# Shaping a helical minibinder against a GIY-YIG domain protein

The target was a bacterial GIY-YIG domain-containing protein, possibly a single domain of it. Its binding site spanned exposed strands, a neighbouring helix and the surrounding loops.

Target sequence: MSATTYWVYIVACRDGTYYTGVATDVARRLLEHNGTRGKPNKGARYTASRRPVSLVYAAPFPNRSDALKEEIRIKQMTRSQKLQLISKTAVEQHDPS

Starting minibinder, 88 residues: SKEIKRWQRKLKRKIKRAKKNIVKAKDLMEILFVMSRLIELMIEELEQLDSPEAKKEAKKFFKKFDKLNKEVKKLNKKYEKQQAKLNQ

Co-folded model of the target and the binder:
């Protein structure tokens, strides 16, 4: 049986801190965090005071439970551990041109 | 205005590049980072302009972004199918 992919993601906030979340539609969630689409409080209180936020990490999971376990694990990480996790995700720079 | 036309050209170029990068992407994470960069463009440059023309262009961007995101969701479902076969 096919299942909806759940993404665990990390955004870098303007103040240099990180926010970890889970979503099935990360692109739409990023719009919500940045307050550019949807109702005013669709993002998180933490990110709303620290806009703009940029995606720096994403990992797919086959179900919500696995994604939530990973979210908890990441939230317990130190900053150094989060930086190691982010650096292992080799993706193009946030400015492709 | 001159500023709006500059951002119209920048927006067109970024969307064209995003579609190309999505076709070339090795995985869905690369696609998500491409989509994040498109959102950054809108936030930093276009939506902050307080004019009817800028609002119209932001609305066009949202339509193009939604279409692109729908294609991304289709690719994600294809990936889910492939992962299910590998886990049999």
């Amino acid at each position: 049986m096919s299942a909806t992919t759940y993404w665990v993601y990390i955004v870098a906030c303007r103040d240099g801190t990180y926010y970890t979340g889970v979503a099935t539609d990360v692109a739409r969630r990023l719009l919500e965090h940045n307050g550019t689409r949807g109702k005013p409080n669709k993002g998180a209180r933490y990110t709303a005071s620290r806009r703009p936020v940029s995606l720096v990490y994403a990992a797919p999971f086959p179900n919500r439970s696995d994604a939530l376990k990973e979210e908890i694990r990441i939230k317990q990480m130190t900053r150094s551990q989060k930086l190691q996790l982010i650096s292992k995700t080799a993706v193009e720079q946030h400015d492709p041109s | 205005s001159k500023e709006i036309k500059r951002w119209q050209r920048k927006l067109k170029r970024k969307i064209k590049r995003a579609k190309k990068n999505i076709v070339k992407a090795k995985d869905l994470m690369e696609i998500l980072f491409v989509m994040s960069r498109l959102i950054e463009l809108m936030i930093e440059e276009l939506e902050q302009l307080d004019s009817p023309e800028a609002k119209k262009e932001a609305k066009k961007f949202f339509k193009k972004f939604d279409k692109l995101n729908k294609e991304v969701k289709k690719l994600n479902k294809k990936y889910e199918k492939q992962q299910a076969k590998l886990n049999q």

The binder's second helix lay across target Trp7, Leu31 and Leu55, while its third ran from target Arg37 to Thr5. All structures and binding changes were computed predictions, not laboratory measurements. Each trial modified the best design so far, called the reference.

## Around the hydrophobic face

In trial 1, replacing binder lysine 64 with glutamate was predicted to improve binding, and the variant became the reference. Neither side chain made a steady target contact from this third-helix position. Binder Ile43 gained contact with target Pro52, but the contacts offered no direct explanation.

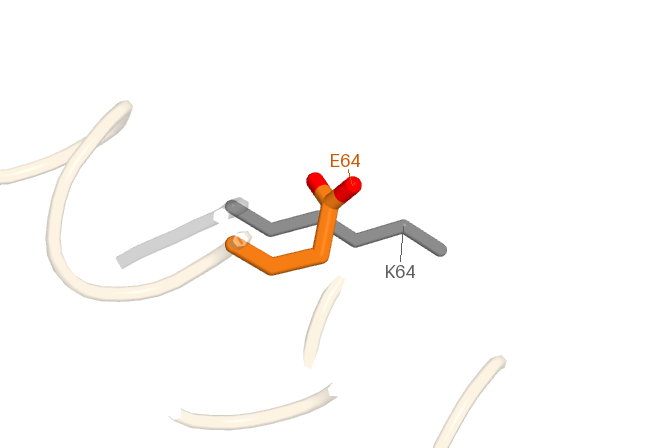
Lysine 64 to glutamate, old side chain gray and new orange, with no target residue (blue in other close-ups) near enough to draw. The close-ups each come from a single predicted structure, whose polar contacts are dashed; the text counts only contacts that most of the models share.

The leucine 28 to histidine variant of trial 2 was expected to bind on par with the reference, which stayed. Both second-helix residues rested against target Trp7, suggesting that this contact tolerated a more polar partner.

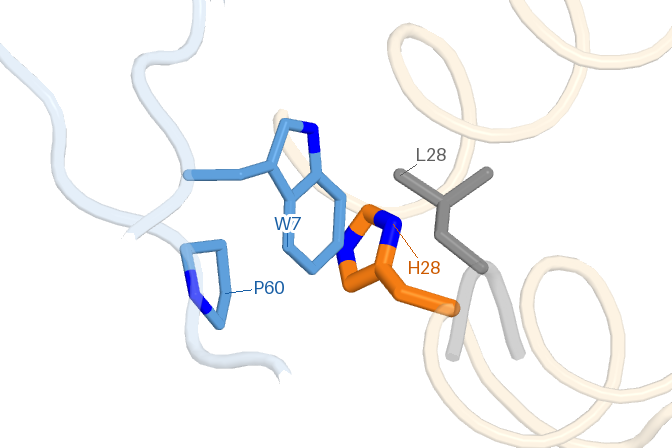
Leucine 28 to histidine, beside target Trp7 and Pro60.

In trial 3, predicted binding strength for aspartate 66 to glycine seemed level with the reference, and aspartate remained. The third helix lost its salt bridge to target Arg37, so that pairing probably contributed little.

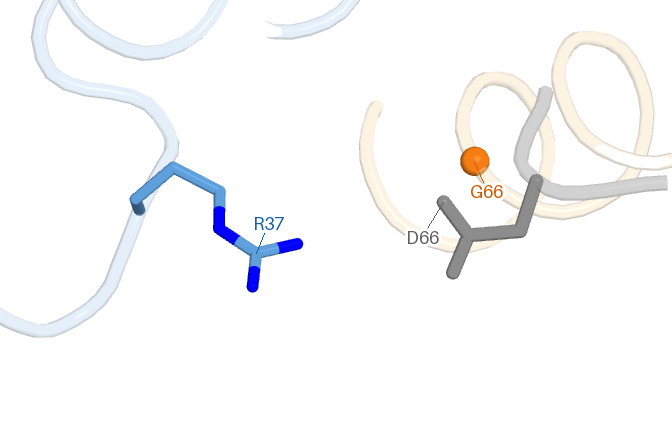
Aspartate 66 to glycine, beside target Arg37.

## The middle of the interface

Trial 4 combined leucine 32 to isoleucine with asparagine 69 to lysine, was predicted to be far worse, and was dropped. Binder Leu32 had touched target Trp7 and Val26, while binder Asn69 had hydrogen-bonded to target Asp25. The variant could not be placed reliably on the target. Altered branching or loss of the hydrogen bond might have been responsible.

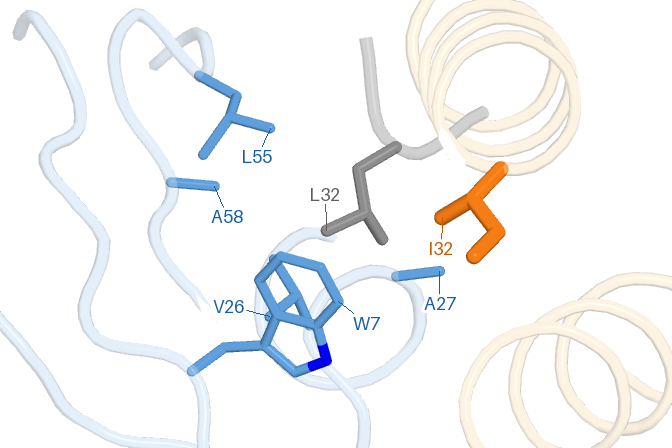
Leucine 32 to isoleucine, overlaid on the earlier pose near target Trp7, Val26 and Leu55.

Trial 5's variant, with leucine 28 to phenylalanine, phenylalanine 33 to tryptophan and phenylalanine 62 to tyrosine, was expected to bind far more weakly and was discarded. In the reference, binder Leu28 met target Trp7, binder Phe33 met target Leu55, Val56 and Thr89, and binder Phe62 met target Leu31 and Thr36. No dependable arrangement emerged afterwards. The larger side chains may have crowded the interface, though none could be blamed individually.

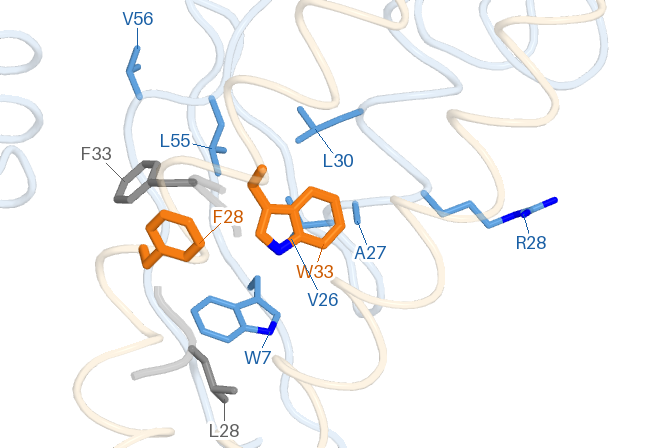
Phenylalanine 33 to tryptophan and leucine 28 to phenylalanine, overlaid on the earlier pose near target Trp7, Leu55 and Val56.

## The target's helix and amino terminus

In trial 6, modelled binding strength for isoleucine 39 to valine, phenylalanine 65 to methionine and glutamate 80 to arginine together seemed far higher, and all three were carried forward. On the second helix, Val39 kept contact with target Leu31 and exchanged Leu30 for Asn34. On the third, Met65 lost phenylalanine's contacts with target Ala27 and Leu31.

Binder Arg80 gave up glutamate's hydrogen bonds to target Thr5, instead lying against Ala3, Thr4 and Pro62 and bonding to the Pro62 backbone. Binder Ala25 and Tyr79 also gained contact with target Pro60. This trial alone could not apportion the credit.

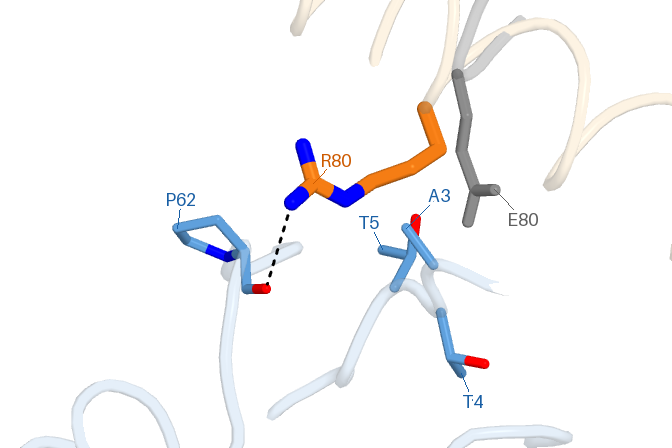
Glutamate 80 to arginine, among target Ala3, Thr4, Thr5 and Pro62.

Against that reference, trial 7's methionine 65 to phenylalanine was computed to be better and was kept. The restored ring again covered target Ala27 and Leu31, suggesting that the preceding gain had come despite the methionine.

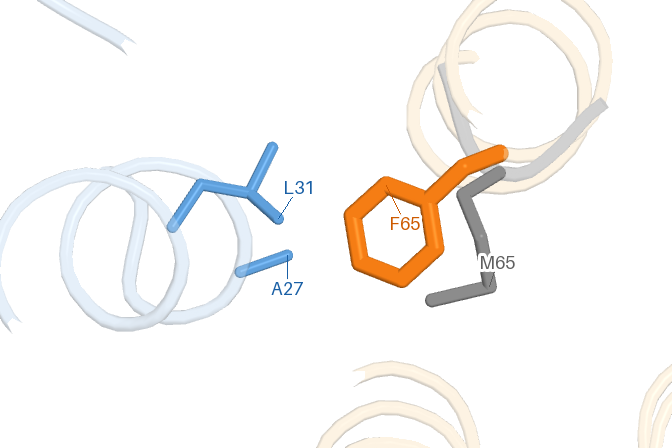
Methionine 65 to phenylalanine, beside target Ala27 and Leu31.

The arginine 80 to glutamate variant of trial 8 was expected to show much weaker binding, so arginine stayed. Glutamate bonded to the backbone of target Thr5 but lost Pro62, and binder Tyr79 left target Pro60. Unlike arginine, a carboxylate cannot donate a hydrogen bond to a backbone carbonyl, which may explain the loss.

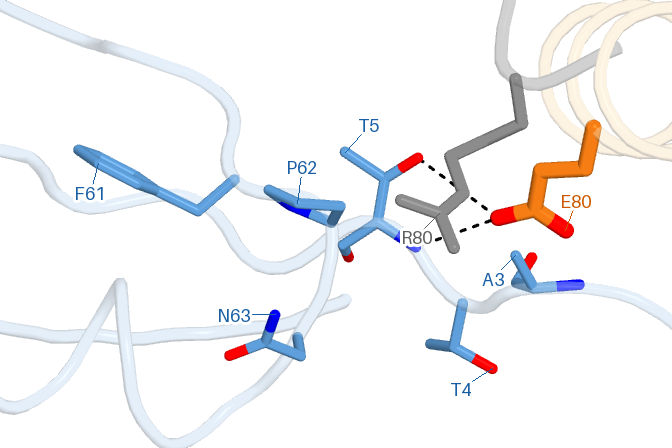
Arginine 80 to glutamate, near target Ala3, Thr4, Thr5 and Pro62.

In trial 9, predicted binding strength for valine 39 to isoleucine seemed far lower, and valine was retained. Isoleucine touched target Leu30 and Leu31 instead of Leu31 and Asn34, while distant binder Tyr79 and Arg80 lost their packing against target Pro60 and Pro62. One extra carbon may have shifted how the whole binder sat.

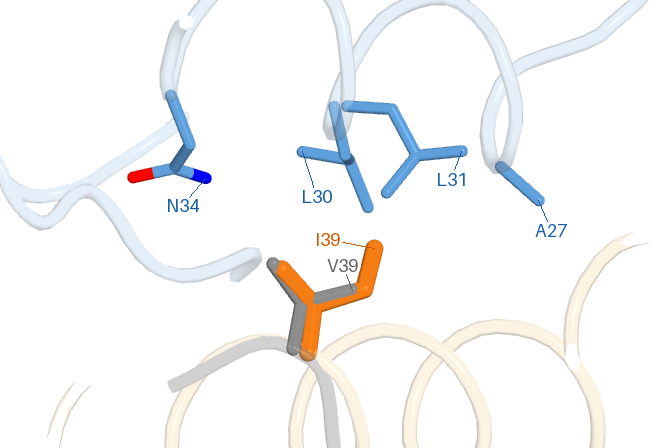
Valine 39 to isoleucine, beside target Ala27, Leu30, Leu31 and Asn34.

## The strands and flanking loops

Trial 10, phenylalanine 33 to leucine, was predicted to be far worse than the reference and was set aside. The second-helix ring had spanned target Leu55, Val56, Tyr57 and Val91, whereas leucine only grazed Leu55. This broad patch apparently needed more than a smaller hydrophobic side chain could supply.

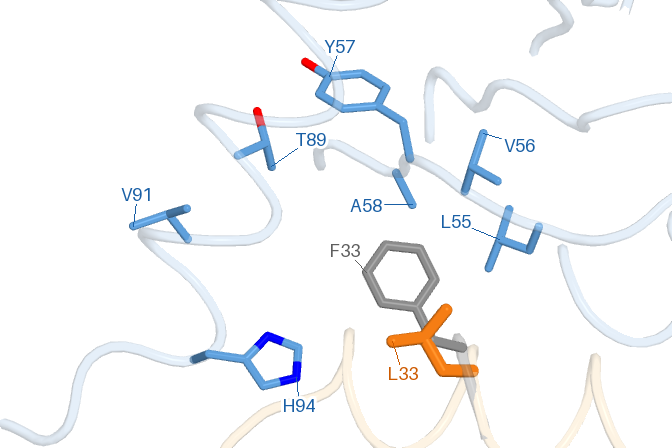
Phenylalanine 33 to leucine, near target Leu55, Val56, Tyr57 and Val91.

Trial 11's variant, asparagine 76 to alanine with arginine 80 to glutamine, was expected to bind more strongly and became the reference. Binder Asn76 had only brushed target Thr5 and Trp7, whereas Ala76 made a backbone hydrogen bond with Thr5. Binder Gln80 still touched target Ala3, Thr5 and Pro62, and bonded to the backbone of Phe61 instead of Pro62. Small, helix-favoring alanine may have allowed a closer fit, but neither replacement was tested alone.

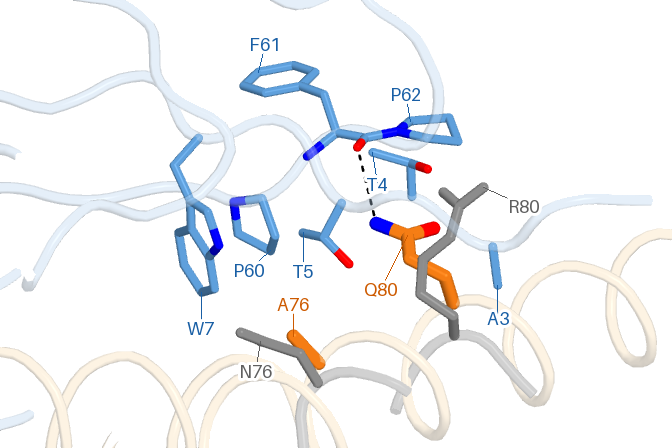
Arginine 80 to glutamine and asparagine 76 to alanine, near target Thr5, Trp7, Phe61 and Pro62.

In trial 12, computed binding strength for lysine 26 to threonine with phenylalanine 62 to aspartate seemed far lower, and neither was kept. Binder position 26, on the second helix, lost a marginal contact with target Glu92. On the third, Asp62 formed a salt bridge with target Arg37 but gave up the ring's contacts with Leu31 and Thr36. Lost hydrophobic packing was a plausible cause, although the replacements were not separated.

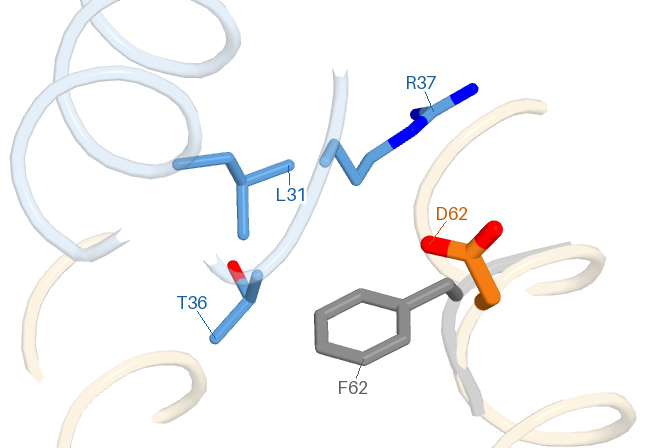
Phenylalanine 62 to aspartate, beside target Leu31, Thr36 and Arg37.

## The edges of the site

Compared with the reference, trial 13's leucine 28 to valine was predicted to be about equivalent and was not adopted. Valine still reached target Trp7, suggesting, as histidine had, some latitude in shape here.

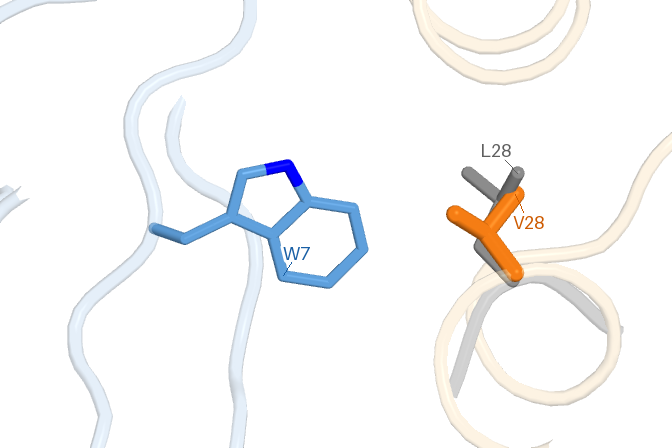
Leucine 28 to valine, beside target Trp7.

The glutamate 40 to threonine variant of trial 14 was expected to bind much like the reference, which stood. On the second helix, Glu40 had hydrogen-bonded to target Ser54, while the shorter threonine merely skimmed Val53 and Ser54. The bond appeared dispensable.

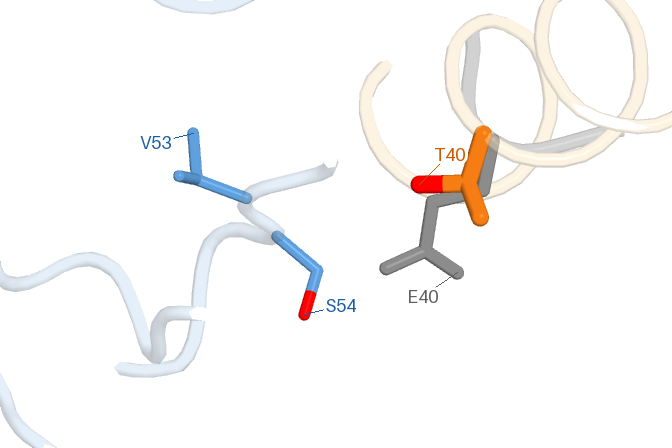
Glutamate 40 to threonine, beside target Val53 and Ser54.

In trial 15, modelled binding strength for aspartate 66 to glutamate seemed level with the reference, so aspartate stayed. The longer acid preserved the salt bridge to target Arg37, which the glycine variant had already suggested mattered little.

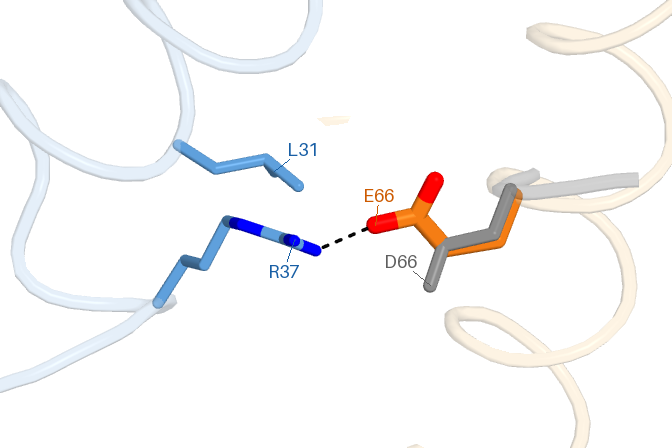
Aspartate 66 to glutamate, beside target Leu31 and Arg37.

Trial 16, glutamate 40 to lysine, was computed to be roughly equivalent and left the reference unchanged. Lysine exchanged the hydrogen bond to target Ser54 for contact with Pro52, so charge appeared unimportant here.

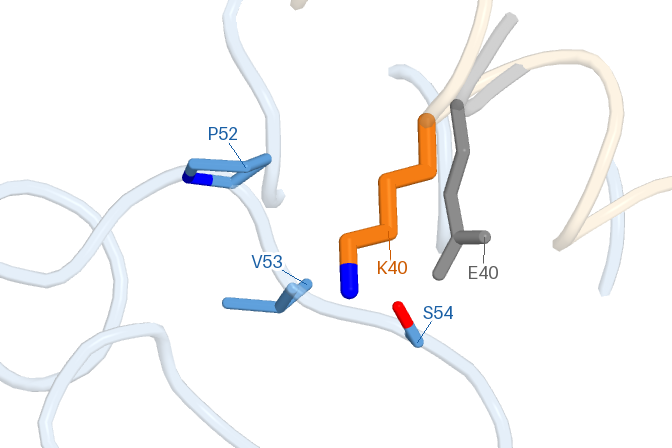
Glutamate 40 to lysine, beside target Pro52, Val53 and Ser54.

## The whole interface

The best design came from trial 11 and was predicted to bind far better than the start, with a confidently modelled interface. It carried isoleucine 39 to valine, lysine 64 to glutamate, asparagine 76 to alanine and glutamate 80 to glutamine.

Final sequence: SKEIKRWQRKLKRKIKRAKKNIVKAKDLMEILFVMSRLVELMIEELEQLDSPEAKKEAKKFFKEFDKLNKEVKKLAKKYQKQQAKLNQ

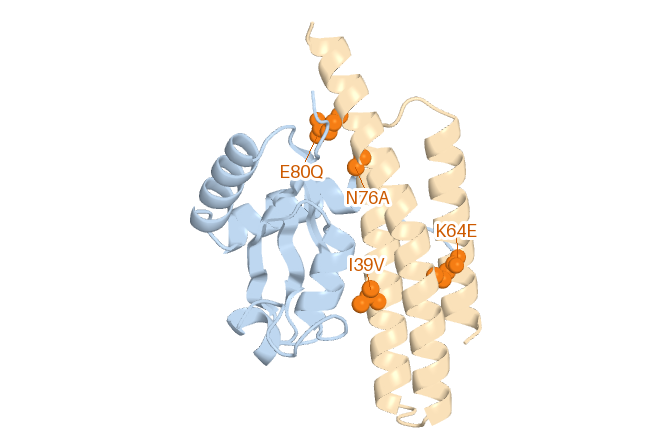
The final complex, with the target pale blue, the binder pale orange and side chains differing from the start as orange spheres.

The predictions favored a closely fitted hydrophobic face: binder Phe33 across target Leu55 to Tyr57, binder Phe65 over target Ala27 and Leu31, and a compact valine at binder position 39. Keeping binder Leu32, Phe62 and Asn69 also looked prudent, though they were changed only in combinations. Near the target's amino terminus, the predictions favored a side chain at binder position 80 able to donate a hydrogen bond, best as glutamine paired with Ala76. Binder Glu64 was preferred to lysine without an evident reason, while positions 28, 40 and 66 tolerated each single replacement tried.

On the binder, the predictions argued against leucine at 33, isoleucine at 39, methionine at 65, glutamate at 80, and enlarging several hydrophobic contact residues at once.